# Side-chain replacements in a nanobody modelled against a YlxR family protein

The target, a YlxR family protein from Chloroflexota (possibly one domain of it): MAKKGRRKHIPQRTCVVCRRIFPKREVNRIVRSPEGEVHYDPTGKAPGRGAYLCNDIACWEKAVTGNFLDRALKTKLTPAQRAALQEELERRKALPGQTSRSG

The starting nanobody: QVQLQESGGGLVQAGGSLRLSCAASGRTDSIKVAGWFRQAPGKEREFVATILWRSGGTYYTDSVKGRFTISRDNAKNTVYLQMNSLKPDDTAVYYCAADDINLGFPTDEDDYDYWGQGTQVTVSS

The two are predicted to dock like this:
């Protein structure tokens, strides 16, 4: 079978908060669907406009409380959408391998 | 509020060259990034190249690197795709795309809100 997926480089994305550049597989996509729903997209393939966050918890905290996602997604997040993203942030803070250094 | 119109497509023999143009109108002062995508018959639309409007930084898909050059003329609000050493596999409808936010390396369709209607490029063997 041909190795169509073997590539020399991987698309990169900029974290909307820290502005550092990461390989696409190392960032987390937040999507605004064509219908205007904003949610975390673990597949990376949901239709709509994407904005990306690195794995740094501090970047997630700023994204959820500030306007970084609103700017990147060209919308105003509703309180419900922010609450859902806050829940995802809390899951990430509770991951077993994330007994963080200070957080 | 940004309109895009491609031109320059056509029929060309393999090994030949073609230059595509994409003229922007409307709120062109808001453009931060522009790019080209293509869709071959029966396939999904795929990324070809992108250019950051202010810095001029470019990024290309592997299959066109070294053969295609994206450029822009900010004064004319126009994006170009110079296509050299064309292959039959380059046959597709080519779409110009633009966006008013710079998200880094915008290689996905969902990084672009504004789209042209496309121009046909056919490369015969």

The target site was rich in lysine and arginine. Its strands carried Q12, R13, T14, R29, R49, G50, A51 and Y52, its helices K24 and A72, and its loops K8, H9, P11, V16, G48 and K74. The nanobody, numbered sequentially rather than by an antibody scheme, met it mainly through CDR3, which included every position replaced below except 59, in CDR2. All structures and outcomes described here came from computation, and none was measured. Each candidate was built on and compared with the current lead, initially the starting nanobody.

Candidate 1. Replacing D with I at position 113 lowered predicted affinity. The aspartate had formed salt bridges with target R49 and K74 and had rested against K74. Isoleucine could offer nonpolar contact but no charge, which probably mattered here, although the variant could not be placed reliably. The current lead stood.

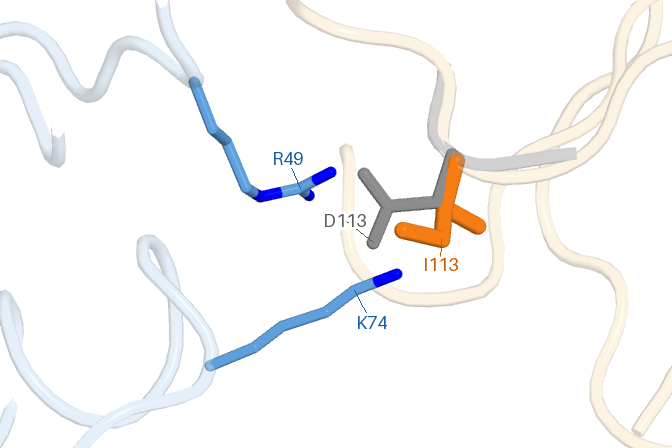
D to I at position 113, laid onto the earlier pose near target R49 and K74, with the old side chain gray, the new one orange and target residues blue. The close-ups each come from a single predicted structure, whose polar contacts are dashed; the discussion ignores those that don't recur across predictions.

Candidate 2. D to A at position 100 was expected to hurt binding and was dropped. Binder D100 had paired with target K74, something the methyl group of alanine could not do. No dependable pose emerged, so the missing charge was a likely cause rather than a demonstrated one.

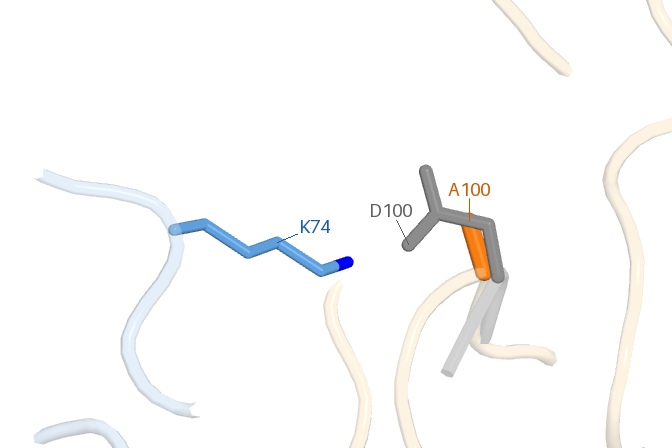
D to A at position 100, laid onto the earlier pose near target K74.

Candidate 3. With D to N at position 99 and L to D at position 103, computed binding went down, and neither was kept. Binder D99 had formed salt bridges with target R49 and K74, while L103 had only grazed target T14, R49, G50 and A72. One replacement removed a paired charge, and the other put a charge in place of a hydrocarbon. Either could have been responsible, and the resulting pose was uncertain.

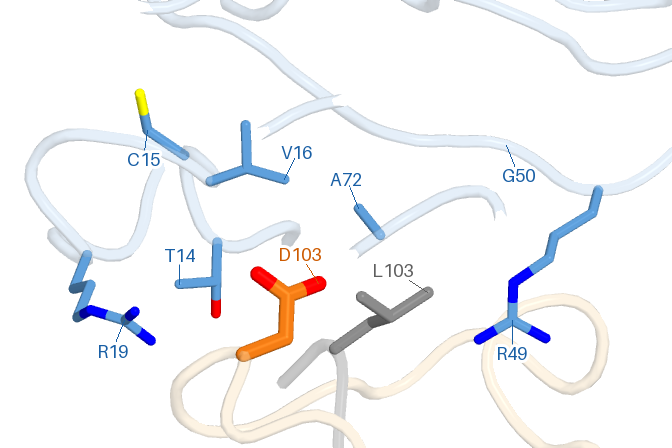
L to D at position 103, with target residues including T14, V16, R49, G50 and A72.

Candidate 4. P to Q at position 106 raised predicted affinity, and this candidate became the current lead. Neither side chain touched the target consistently. Elsewhere, binder L103 settled against target A72, while binder Y59 left target H9 and the backbone of binder F105 lost its hydrogen bond to target R13. Removing the proline ring may have let CDR3 rearrange, but the contacts did not explain the gain.

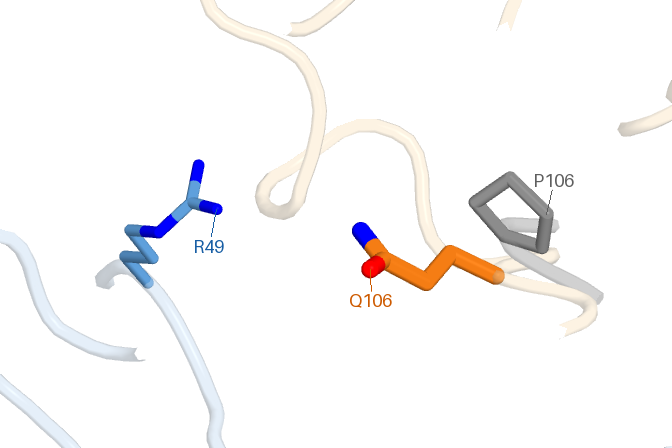
P to Q at position 106, with target R49.

Candidate 5. D to R at position 111 left computed binding about the same, so the current lead was retained. Both residues hydrogen-bonded through their backbone to target R49, and both bonded to the backbone of target G50. These contacts survived even though the arginine brought a like charge close to R49, suggesting that this position depended little on charge.

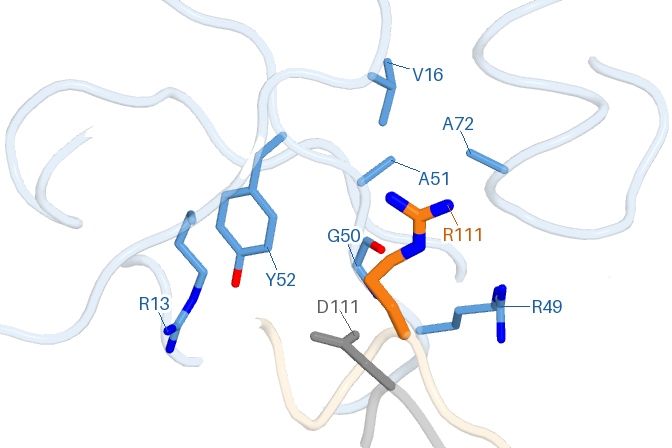
D to R at position 111, with target residues including R49, G50, A51 and Y52.

Candidate 6. The combination of D to S at position 108 and D to N at position 113 ranked far lower and was discarded. Binder D108 had made only glancing contact with target R13, K24, R29 and Y52, whereas D113 had been paired with target R49 and K74. The variant had no trustworthy pose. Losing negative charge beside these basic residues was a plausible cause, though the share of each replacement was unknown.

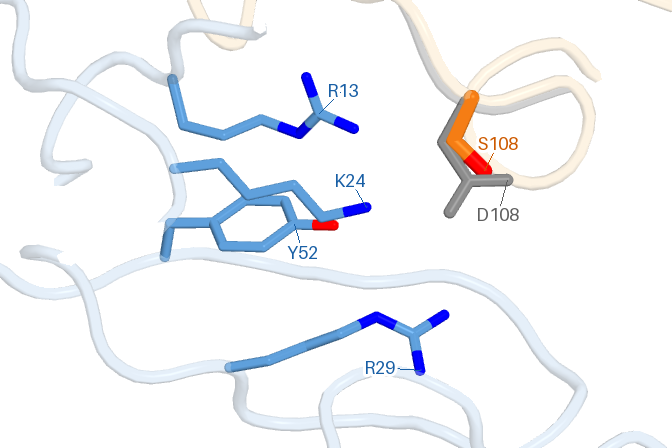
D to S at position 108, laid onto the earlier pose near target R13, K24, R29 and Y52.

Candidate 7. After D to F at position 99, the nanobody was predicted to bind far more weakly, and the aspartate stayed. Its carboxylate had engaged target R49 and K74, where phenylalanine offered only a bulky, neutral ring. Although the new binding arrangement was unresolved, this single replacement supported the inference that position 99 needed its acid.

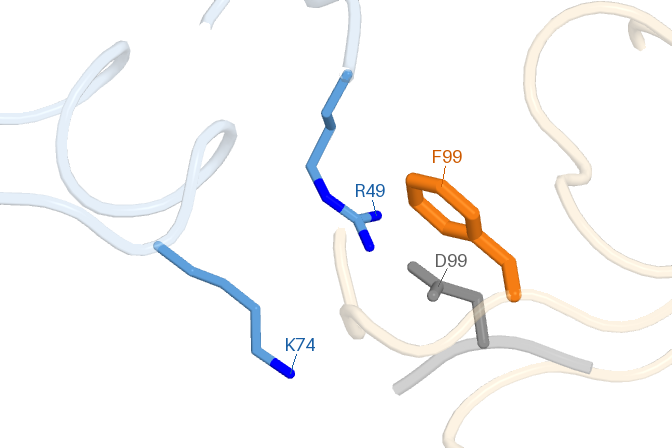
D to F at position 99, with target R49 and K74.

Candidate 8. Predicted affinity fell with D to Y at position 108 and D to E at position 110, and both were set aside. Binder D108 had lain at the fringe of target R13, K24, R29 and Y52, and D110 had rested on target G48. The larger side chains may have fitted poorly, or the charge at 108 may have been missed. Without a reliable pose, the contacts could not decide.

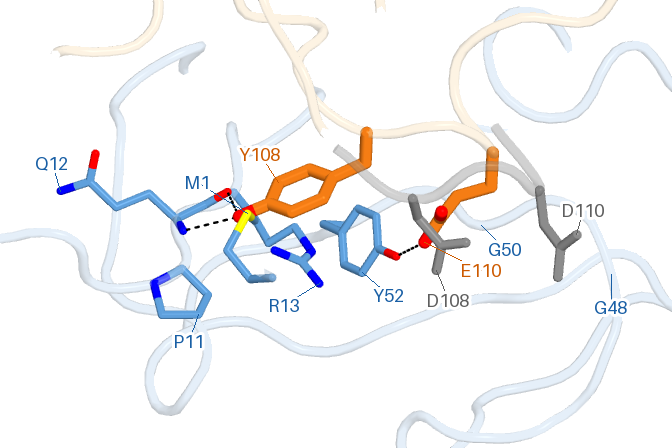
D to Y at position 108 and D to E at position 110, with target residues including R13, G48, G50 and Y52.

Candidate 9. F to D at position 105, together with D to E at position 108, was expected to help, and the pair entered the current lead. Binder F105 had merely brushed target Q12, T14 and I21. D105 instead lay against target P11 and Q12 and hydrogen-bonded to the Q12 backbone, while its own backbone bonded to both the Q12 backbone and R13. E108, one methylene longer than the loosely engaged aspartate, reached a salt bridge with target K24.

Binder L103 also left target A72 and formed a main-chain hydrogen bond with target T14. Binder Y59 returned to target H9, and binder D110 bonded to the backbone of target G48. CDR3 appeared better seated along the target strand, but neither replacement could be credited alone.

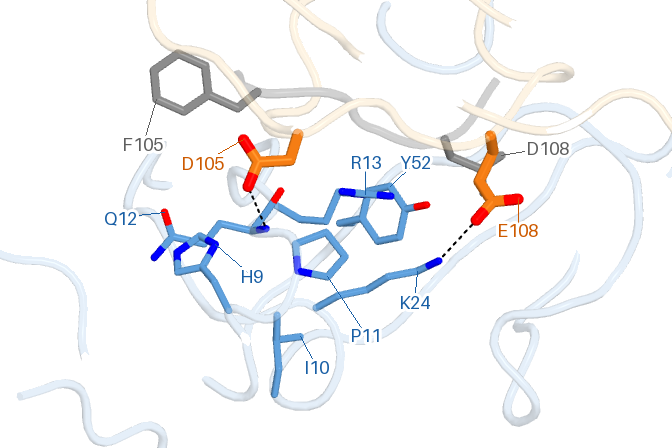
F to D at position 105 and D to E at position 108, with target residues including P11, Q12, R13 and K24.

Candidate 10. Computed binding went up with D to G at position 110, which was carried forward. The aspartate had lain against target G48 and hydrogen-bonded to its backbone, whereas glycine made only faint contact with G48 and R49. Binder I101 gained contact with target A72. Extra room or backbone freedom may have outweighed the lost bond, although the local contacts alone did not account for the result.

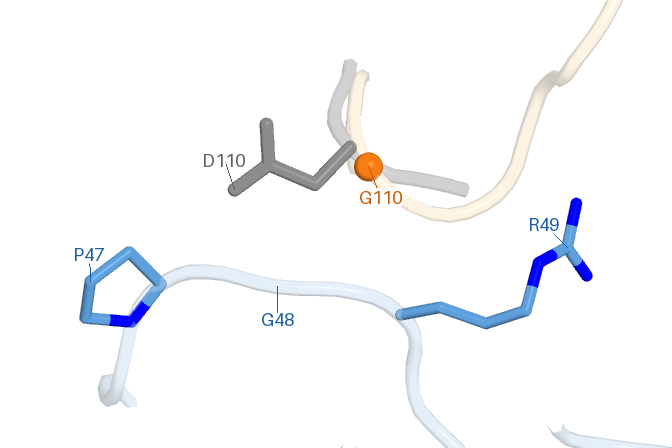
D to G at position 110, with target P47, G48 and R49.

Candidate 11. Y to N at position 59 caused a large fall in predicted affinity and was not adopted. The tyrosine had packed against target H9 and P11, but the smaller asparagine scarcely reached H9. The backbone of binder D105 also lost its hydrogen bond to target R13. A broad aromatic face probably suited the histidine and proline rings, and may have steadied the neighbouring CDR3 contacts.

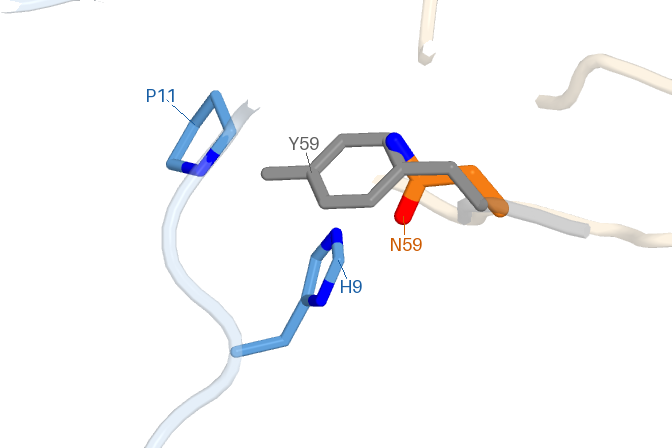
Y to N at position 59, with target H9 and P11.

Candidate 12. With E to Y at position 108, the candidate ranked well below the current lead, which kept its glutamate. The salt bridge with target K24 became a hydrogen bond. The tyrosine also leaned on target R29 and bonded to the backbone of target G44, while binder D62, in the framework, gained a salt bridge with target K8. These additions apparently could not substitute for a negative charge within reach of K24.

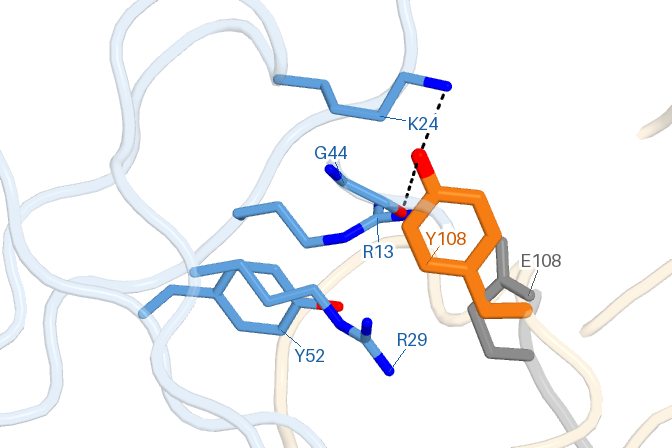
E to Y at position 108, with target R13, K24, R29, G44 and Y52.

Candidate 13. Y to D at position 59 and G to T at position 104 sent computed binding sharply down, leaving the current lead unchanged. Binder Y59 had covered target H9 and P11, and G104 had skimmed target Q12, R13 and T14. The variant's placement was uncertain. Loss of the ring fitted the result of candidate 11, but a branched threonine might also have crowded the target strand.

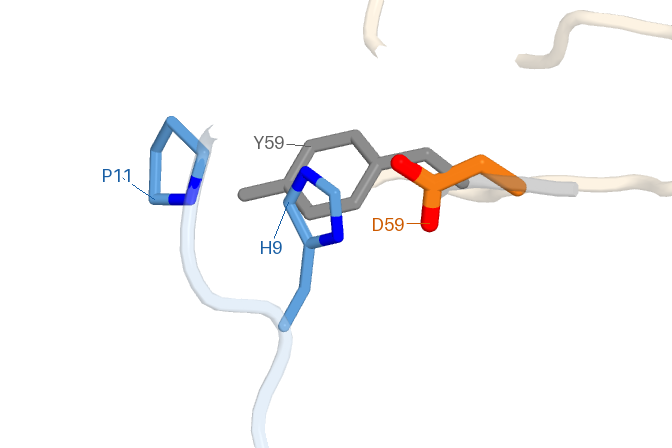
Y to D at position 59, with target H9 and P11.

Candidate 14. D to W at position 100 with D to Q at position 113 was expected to hurt binding greatly, and neither was retained. Both aspartates had paired with target K74, and D113 with R49 as well. No convincing pose was obtained. The neutral replacements presumably left these basic residues short of partners, consistent with the separate losses in candidates 1 and 2.

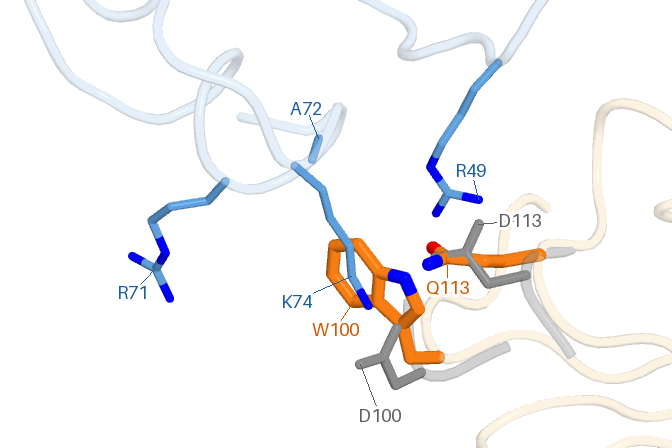
D to W at position 100 and D to Q at position 113, with target R49, R71, A72 and K74.

Candidate 15. Replacing D with T at position 105 gave a nanobody predicted to bind much more weakly, so the aspartate remained. Threonine preserved the contact with target P11 and the hydrogen bonds to Q12 and R13. It lacked the bond to target H9 that D105 made in the current lead. That bond, or the negative charge near a basic surface, probably mattered more than the small difference in contacts suggested.

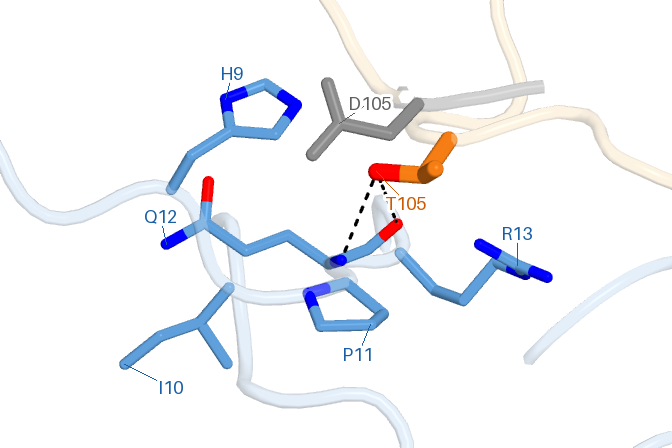
D to T at position 105, with target H9, I10, P11, Q12 and R13.

Candidate 16. Predicted affinity dropped steeply with Y to V at position 59 and D to G at position 111, and the pair was discarded. Valine hardly met target H9, where tyrosine had covered H9 and P11. Glycine lost the hydrogen bonds that D111 had made to target R49 and G50. Binder D105 also lost its hold on target P11 and Q12, while the G104 backbone and E108 side chain of the binder engaged target R13. CDR3 seemed to have shifted, and either replacement could have contributed.

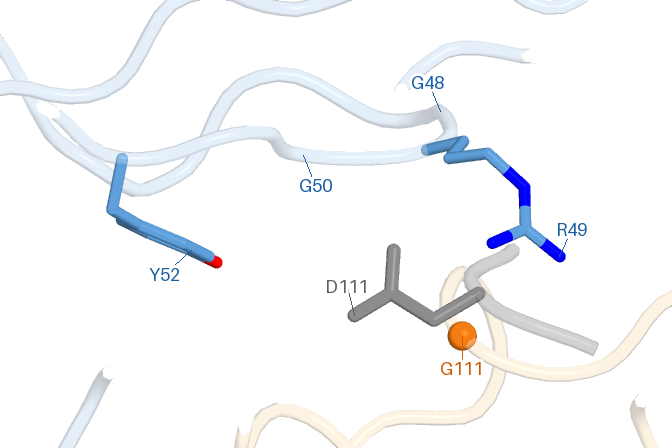
D to G at position 111, with target G48, R49, G50 and Y52.

Candidate 17. D to E at position 100 and T to P at position 107 produced a large rise in predicted affinity, and both joined the current lead. E100 kept the salt bridge with target K74. P107 gave up the threonine's hydrogen bond to target R13 and made no lasting contact. Binder L103 now packed against target V16 and A51, and the backbone bond to R13 passed from binder D105 to Q106, while binder Y59 lost contact with target P11. Proline may have stiffened a favorable loop shape, or the longer acid may have let the loop settle. The two effects were not separated.

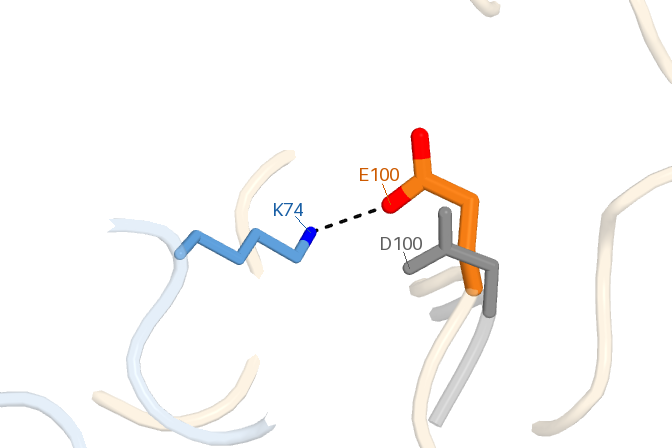
D to E at position 100, with target K74.

Candidate 17 was the best design overall, ranking far above the starting nanobody with a confidently modelled interface. It carried D to E at position 100, F to D at 105, P to Q at 106, T to P at 107, D to E at 108 and D to G at 110.

The final nanobody: QVQLQESGGGLVQAGGSLRLSCAASGRTDSIKVAGWFRQAPGKEREFVATILWRSGGTYYTDSVKGRFTISRDNAKNTVYLQMNSLKPDDTAVYYCAADEINLGDQPEEGDYDYWGQGTQVTVSS

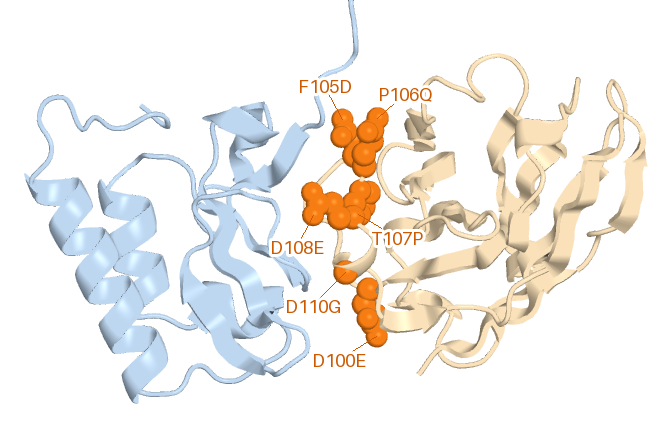
The whole final complex, with the target pale blue, the binder pale orange and the side chains that differ from the start shown as orange spheres.

Against this target, the predictions favored acids placed to meet particular basic residues. Binder D99 and D113 shared target R49 and K74, and an acid at 100 also met K74. Binder E108 ultimately paired with target R13, K24 and R29. Along the target strand, the predictions favored aspartate at 105, beside target H9, P11 and Q12, supported by backbone hydrogen bonds from binder L103 to target T14 and from binder Q106 to target R13.

The favored design also had tyrosine at 59 against target H9, isoleucine at 101 against target A72 and K74, and leucine at 103 against target V16, A51 and Y52, although 101 was never varied and 103 never alone. Glycine was preferred to aspartate at 110, glutamine to proline at 106, and position 111 tolerated either charge while keeping its bonds to target R49 and G50. The changes to avoid, by these predictions, were neutral replacements of the acids at 99, 100, 105, 108 and 113, and smaller, nonaromatic side chains at 59.